Engineer: The target is a bacterial biotin carboxyl carrier protein, a subunit of acetyl-CoA carboxylase. How does our 88-residue minibinder sit on it?

Target sequence: MRKEKEPGYLNIDSTLYKTRLSPKYENRKPYEPVNPNLVRSYIPGTIIEVLVQAGQKVNPGDDLLVLDAMKMKNLIKCRIKGKIKKVNVSPGDKVSKGEILIETDPEL

Starting design: SNYIEAYADELMAYGGPLGYMAEYFYMVADNNPDMSEDDLRELADRLKAVGDKYKGKIESEEDFDRFMDELEEVMMEVVEKFKAAQNQ

This is the structural model for those sequences.
Amino acid sequence: MRKEKEPGYLNIDSTLYKTRLSPKYENRKPYEPVNPNLVRSYIPGTIIEVLVQAGQKVNPGDDLLVLDAMKMKNLIKCRIKGKIKKVNVSPGDKVSKGEILIETDPEL
Amino acid sequence: SNYIEAYADELMAYGGPLGYMAEYFYMVADNNPDMSEDDLRELADRLKAVGDKYKGKIESEEDFDRFMDELEEVMMEVVEKFKAAQNQ
Repeated sequence: MRKEKEPGYLNIDSTLYKTRLSPKYENRKPYEPVNPNLVRSYIPGTIIEVLVQAGQKVNPGDDLLVLDAMKMKNLIKCRIKGKIKKVNVSPGDKVSKGEILIETDPEL
Repeated sequence: SNYIEAYADELMAYGGPLGYMAEYFYMVADNNPDMSEDDLRELADRLKAVGDKYKGKIESEEDFDRFMDELEEVMMEVVEKFKAAQNQ
């Protein structure tokens, strides 16, 4: 059974990214492409407010979070049409650069 | 009519980890609605310069971290310049 490592694959969800980052790949390939379904903080900061919840339908441009960073409050906006799959943060949380804040599911 | 999306698409087209330039671009554009198209063109061009520098050279987590740090530096410089101009 090869599901754990997906040979080339498998698949179209987050499992595929995990497999591509296995030790066999890490030092021989560029980092994985931007995953548009993951909302990351690209700067460190503190979550001030979470404006969405799991299951909520979203469109490009919808407000997701307020992040206190760069000496200001920053709105983090959605880039996809779909639904919020999981919210990984709460108000008051300190987040690091690159931390996954929200996971989304695109819909057609 | 949406030049913000067009500029972000140019950055995303670099591919792989270089596409993170588009995320920094969006963060600035979303939070600085008074920036002109010319201001955002400058941001996109400066982010592209970092992407060009790192094209084919991101082979480790350390390389990626340096790339992201340089993107953050560009973002902060452009925002600071814009904010300073607003106070004139």

Analyst: All structures and binding effects here are computed, not measured. The binder mainly uses helices 2 and 4. Its Tyr20, Glu23, Tyr24 and Met68 gather around target Tyr42, while its Met27 meets target Ile43 and its Met75 and Met76 touch target Met70. Salt bridges link binder Asp30 to target Arg79, and binder Asp69 and Glu72 to target Lys97.

Engineer: What happens to predicted binding if we go with P17E/E59L/M76L?

Analyst: It gets weaker. In the starting design, binder Pro17 rests against target Tyr31 and binder Met76 against target Met70, while position 59 has no lasting contact. Glutamate may put charge where a nonpolar surface fits better, but the variant has no reliable pose to check.

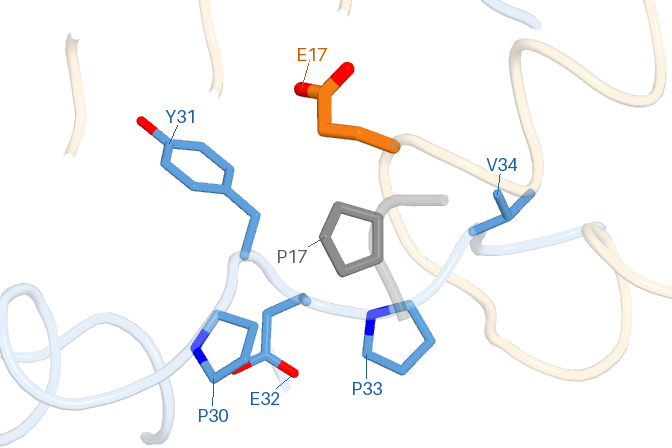
P17E overlaid on the earlier pose near target Tyr31 and Glu32, with the old side chain gray, the new one orange and target residues blue. Only one of the repeated predictions is pictured each time, with dashes for its possible hydrogen bonds; the description keeps to bonds found in a majority of the models.

Engineer: How would you characterise the impact of P17V/Y26L on the bound state?

Analyst: The modelled bound state is destabilised. The mutations replace the binder rings lying against target Tyr31 and Arg79 with branched hydrocarbon side chains. The variant's placement is uncertain, so contacts don't explain the loss.

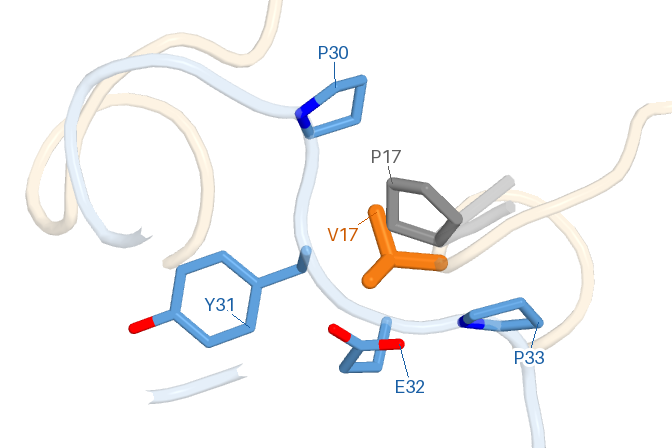
P17V overlaid on the earlier pose near target Tyr31 and Glu32.

Engineer: Can G16N/D30E out-bind the starting design?

Analyst: No, it is predicted to fall short. Binder Gly16 grazes target Glu32, Pro33 and Val34, so asparagine may lack room. Glutamate keeps binder Asp30's charge, but its extra length could misalign the bridge to target Arg79. No dependable pose emerges to test either idea.

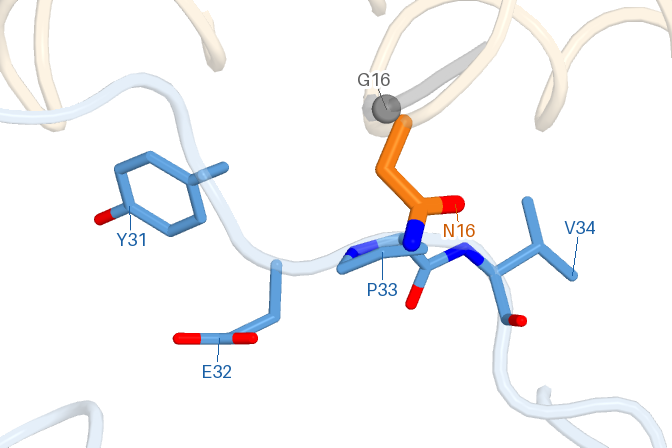
G16N overlaid on the earlier pose beside target Glu32, Pro33 and Val34.

Engineer: Would Y20F/E59D/F64D strengthen the binder's modelled grip?

Analyst: No, the prediction is a weaker grip, with no settled pose. Binder Tyr20, which contacts target Val34 and Tyr42, loses its hydroxyl, and Glu59 is only shortened. Swapping binder Phe64 for aspartate looks harshest, since a charge replaces the ring against target Tyr31.

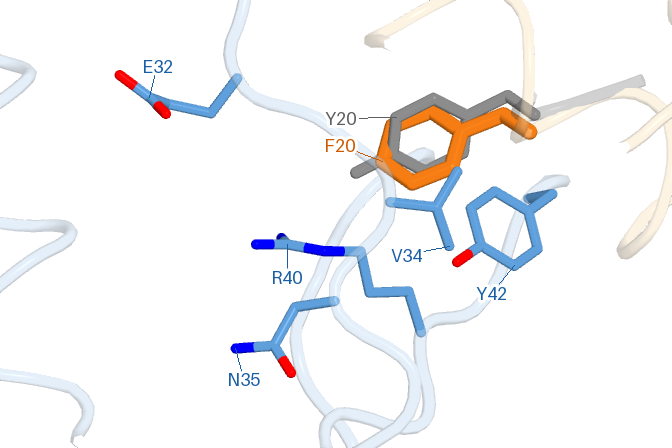
Y20F overlaid on the earlier pose near target Val34 and Tyr42.

Engineer: Is P17V/M27F likely to strengthen binding?

Analyst: Yes, the predicted gain is large, and this becomes the current lead. Binder Met27 touches only target Ile43, whereas Phe27 also reaches target Met70 and Asn74. Binder Val17 keeps target Tyr31 and adds Glu32, and binder Glu72 now packs against target Lys97. A broad, rigid ring plausibly fills the hydrophobic patch better, though the two mutations aren't separated.

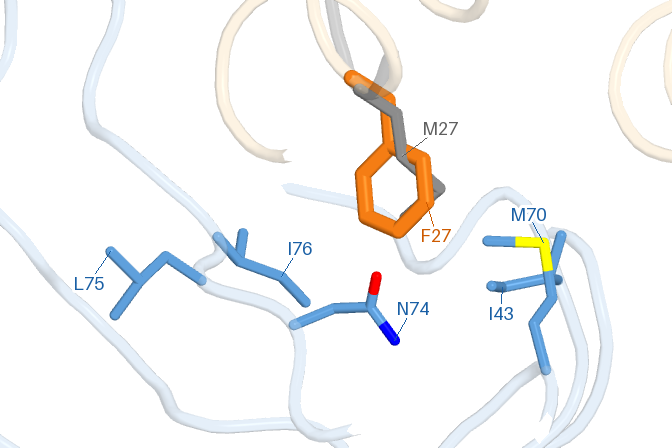
M27F beside target Ile43, Met70 and Asn74.

Engineer: What does D30Y/F64L do to predicted binding?

Analyst: It gets much weaker than in the current lead. Tyrosine cannot replace binder Asp30's salt bridge to target Arg79, and leucine offers target Tyr31 less surface than Phe64. Either could matter, as the new contacts can't be placed reliably.

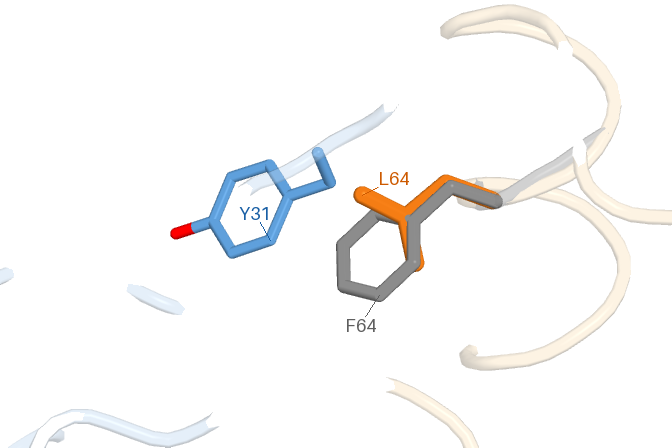
F64L overlaid on the earlier pose next to target Tyr31.

Engineer: How does Y20M/D30N/D69N affect the bound state?

Analyst: It is strongly destabilised in the prediction, and its geometry is unclear. The amides remove the binder charges paired with target Arg79 and Lys97. Methionine also replaces the ring spanning target Pro33, Val34 and Tyr42, so both electrostatics and packing may suffer.

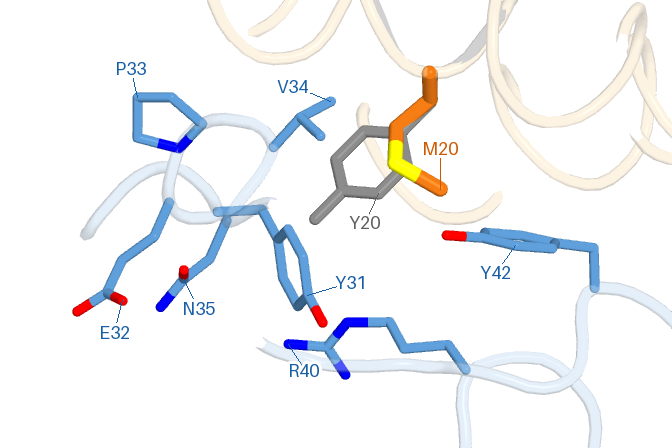
Y20M overlaid on the earlier pose near target Pro33, Val34 and Tyr42.

Engineer: Can I4T/N32F/E61D out-bind the current lead?

Analyst: Yes, it is predicted to, and it takes over as lead. Binder Asn32 has no regular partner, but Phe32 lies against target Met70 and Met72, whose flexible sulfur-bearing chains suit aromatic rings. Binder Glu61 only brushes target Lys29, while Asp61 forms a salt bridge with target Arg28 and touches Tyr31. Binder Lys83 gains a hydrogen bond to the target Met70 backbone. Position 4 stays off the interface, so the other two mutations are likelier contributors.

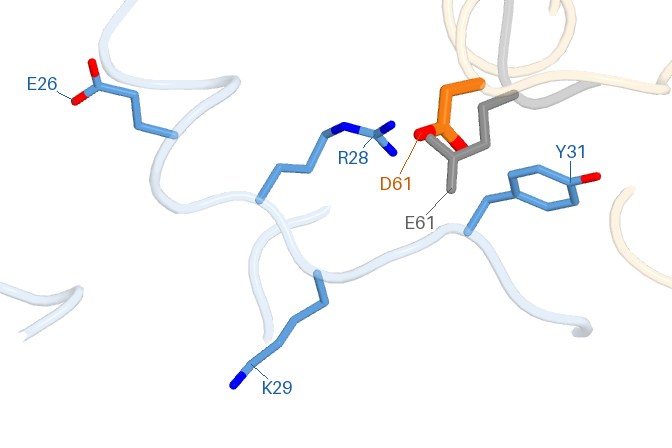
E61D near target Arg28, Lys29 and Tyr31.

Engineer: Would N31Q/F64L tighten the modelled grip?

Analyst: No, it is predicted to loosen greatly. Binder Gln31 keeps asparagine's contact with target Asn74 and hydrogen bond to the Leu75 backbone, and adds Met72. Binder Leu64 still meets target Tyr31. Binder Phe27 picks up target Ile76, but binder Phe32 loses target Met70. The longer amide may displace its neighbour, though these modest shifts don't fully explain the drop.

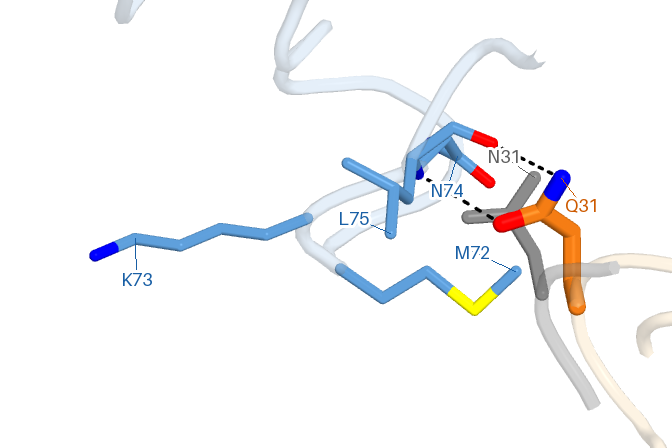
N31Q beside target Met72, Asn74 and Leu75.

Engineer: Is Y3E/V17S likely to strengthen binding?

Analyst: No, the prediction is weaker binding. Binder position 3 has no lasting contact either way. Ser17 trades valine's packing on target Tyr31 and Glu32 for a hydrogen bond to the Glu32 backbone. Meanwhile binder Tyr20 loses its own bond to that backbone and its contact with target Pro33. The new polar contact seems not to repay those losses.

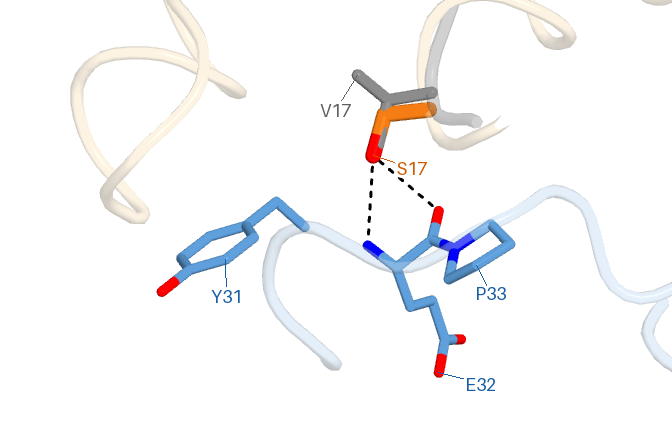
V17S near target Tyr31, Glu32 and Pro33.

Engineer: What happens to computed binding with G16V/F27V/D65Y?

Analyst: It weakens sharply, leaving no trustworthy pose. Valine is probably too short to span target Ile43, Met70 and Asn74 as binder Phe27 does. At binder position 16 it may crowd target Pro33 and Val34. Binder Asp65 has no persistent contact in this lead, so tyrosine's effect is hard to judge.

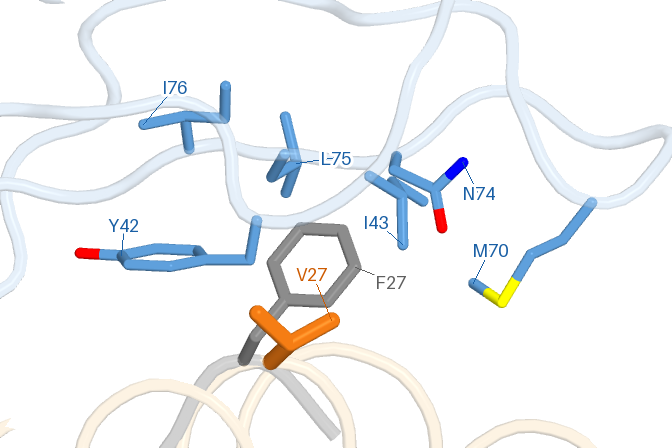
F27V overlaid on the earlier pose near target Ile43, Met70 and Asn74.

Engineer: How would you describe the effect of G16A/F27K on the bound state?

Analyst: The modelled complex is heavily destabilised and its arrangement uncertain. Alanine adds just a methyl near target Pro33 and Val34. Lysine would bring a charge onto target Ile43 and Met70, probably the greater cost, although binder Gly16 changes too.

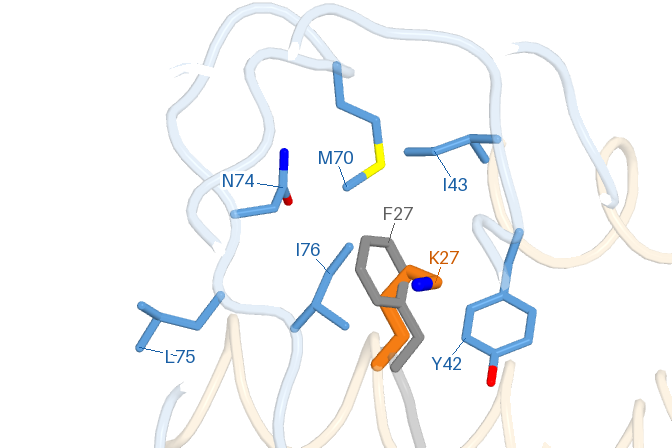
F27K overlaid on the earlier pose near target Ile43 and Met70.

Engineer: Can Y26L/A44K beat the current lead?

Analyst: Yes, it is predicted to bind better and becomes the lead. Binder Leu26 lies against target Arg79 as tyrosine does, and position 44 in helix 3 stays out of contact, so contacts don't explain the gain. Y26L also appears in an earlier losing pair, so its effect may depend on context, or A44K may help indirectly.

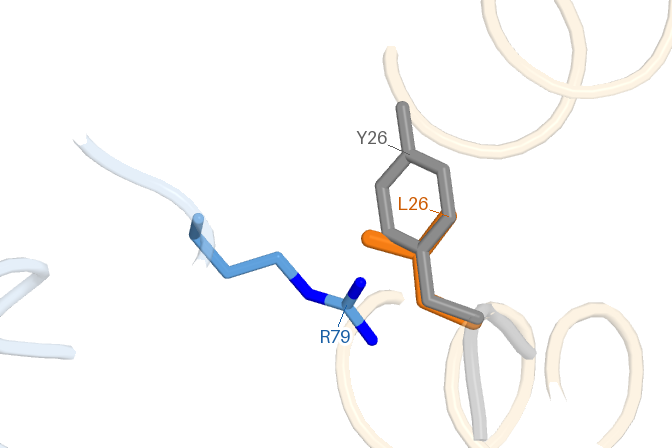
Y26L beside target Arg79.

Engineer: Would V17S/F27L strengthen the predicted grip?

Analyst: No, the modelled grip is far weaker. Binder Leu27 keeps target Ile43 but lets go of Met70 and Asn74, and binder Ser17 retains only target Tyr31. Binder Tyr20 again loses target Glu32 and Pro33. Binder Phe32 loses target Met70, though binder Met75 picks it up. Hydrophobicity alone seems insufficient at position 27 without the ring's reach.

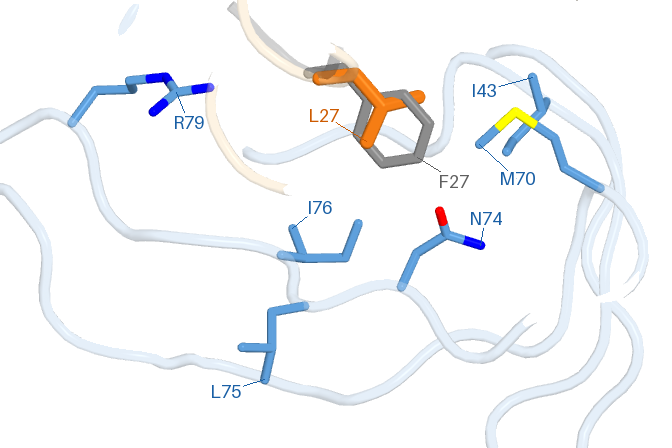
F27L near target Ile43, Met70 and Asn74.

Engineer: Is D30E/F64Y likely to improve binding?

Analyst: No, it is expected to weaken it greatly. Both changes are conservative: a longer acid by target Lys77 and Arg79, and an added hydroxyl by target Tyr31. These sites may demand a precise fit, but there is no convincing pose to show which suffers.

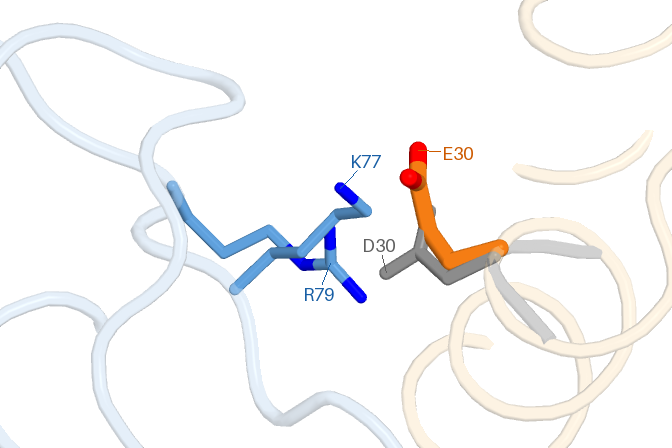
D30E overlaid on the earlier pose near target Lys77 and Arg79.

Engineer: What happens to predicted binding if we choose E23L/D69L?

Analyst: It falls steeply, and the binder can't be placed with confidence. Binder Glu23 lies along target Val34 and Tyr42, where branched leucine may fit poorly. Leucine at binder position 69 also cannot form the salt bridge to target Lys97.

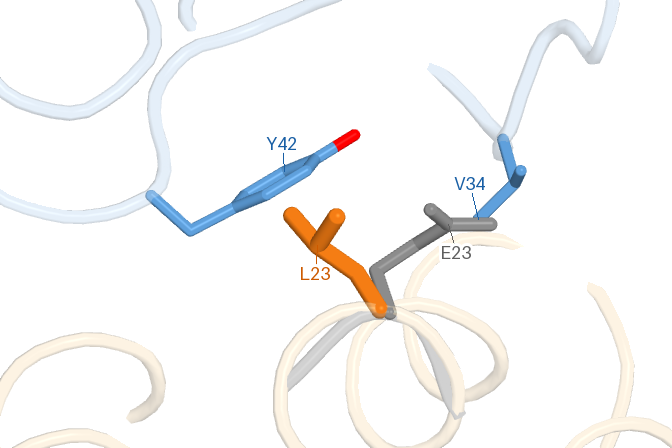
E23L overlaid on the earlier pose beside target Val34 and Tyr42.

Engineer: What is the impact of G16W/E23L on the bound state?

Analyst: It is greatly destabilised in the prediction, with no clear pose. Binder Asp69 is kept this time, but Glu23 again becomes leucine. Tryptophan puts the largest side chain where binder Gly16 skims target Pro33 and Val34, so crowding is plausible.

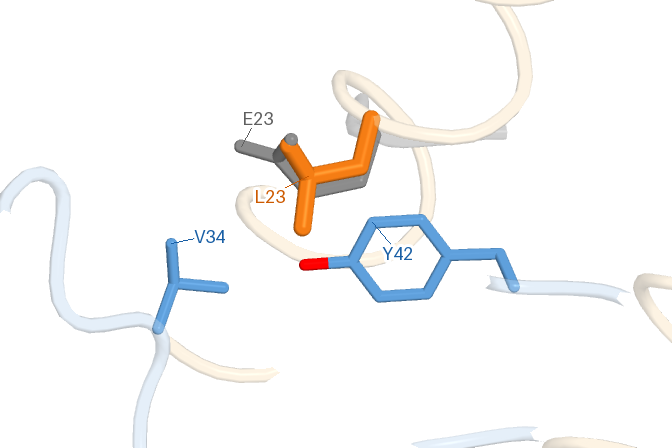
E23L overlaid on the earlier pose near target Val34 and Tyr42.

Engineer: Can M12W/E23D out-bind the current lead?

Analyst: No, it is predicted to fall far short. Binder Met12 only grazes target Val34, and tryptophan adds considerable bulk there. Aspartate keeps binder Glu23's charge but shortens the chain lying along target Val34 and Tyr42, which suggests length may matter. The new contacts are uncertain.

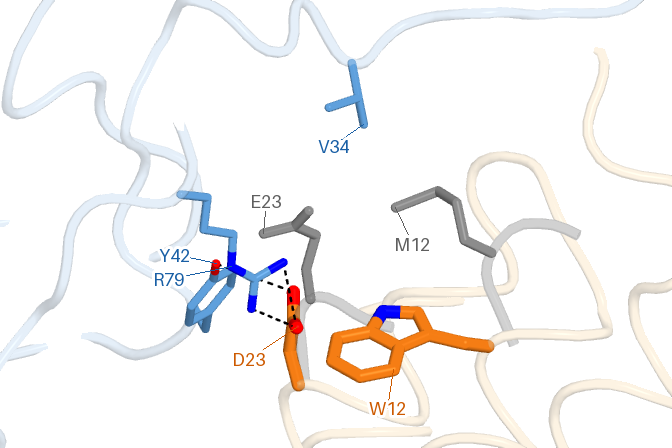
E23D and M12W with target Val34, Tyr42 and Arg79.

Engineer: Would E23L/F32W/I58Y strengthen the modelled grip?

Analyst: No, the predicted grip is much weaker, without a credible pose. Tryptophan enlarges the binder ring on target Met70 and Met72, and tyrosine enlarges binder Ile58, which just brushes target Tyr31. E23L loses in every combination tried, which casts suspicion on it without isolating it.

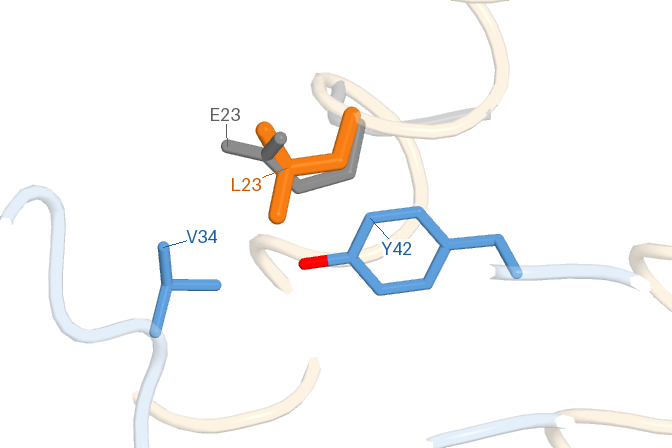
E23L overlaid on the earlier pose next to target Val34 and Tyr42.

Engineer: Which design comes out best overall?

Analyst: The one carrying I4T/P17V/Y26L/M27F/N32F/A44K/E61D. It is predicted to bind far better than the start, with a confidently modelled interface.

Final design: SNYTEAYADELMAYGGVLGYMAEYFLFVADNFPDMSEDDLRELKDRLKAVGDKYKGKIESDEDFDRFMDELEEVMMEVVEKFKAAQNQ

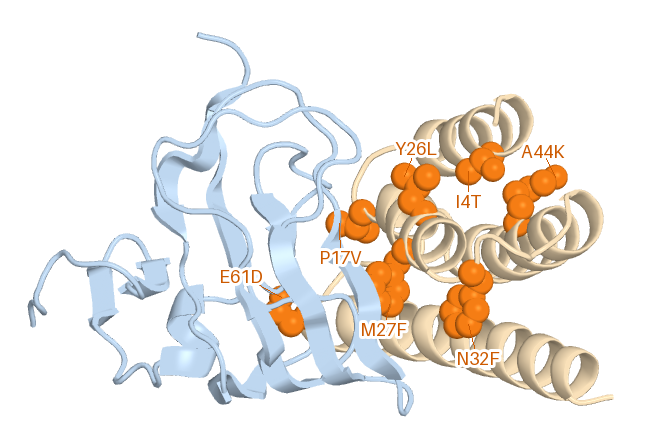
The whole final complex, with the target pale blue, the binder pale orange and side chains that differ from the start as orange spheres.

Engineer: So what does this target want from a binder?

Analyst: The predictions favor aromatic cover for the target's Ile43, Met70 and Met72, supplied by binder Phe27 and Phe32 and flanked by Met75, Met76 and Val79. Around target Tyr42 they favor binder Tyr20, Glu23, Tyr24 and Met68, and against target Tyr31, nonpolar Val17 and Phe64. Binder Tyr20, Tyr24, Asn31 and Lys83 donate hydrogen bonds to the target backbone at Glu32, Tyr42, Leu75 and Met70, respectively.

They also favor acids facing the target's basic residues: binder Asp30 for Arg79, Asp69 and Glu72 for Lys97, and a partner for Arg28, which in the final model is binder Asp65 rather than Asp61.

On the binder, they argue against smaller or charged side chains at 27, serine at 17, any side chain at Gly16, neutralising Asp69, and even conservative swaps at Glu23, Asp30, Asn31 or Phe64. Every design changes several positions at once, so these preferences remain inferences.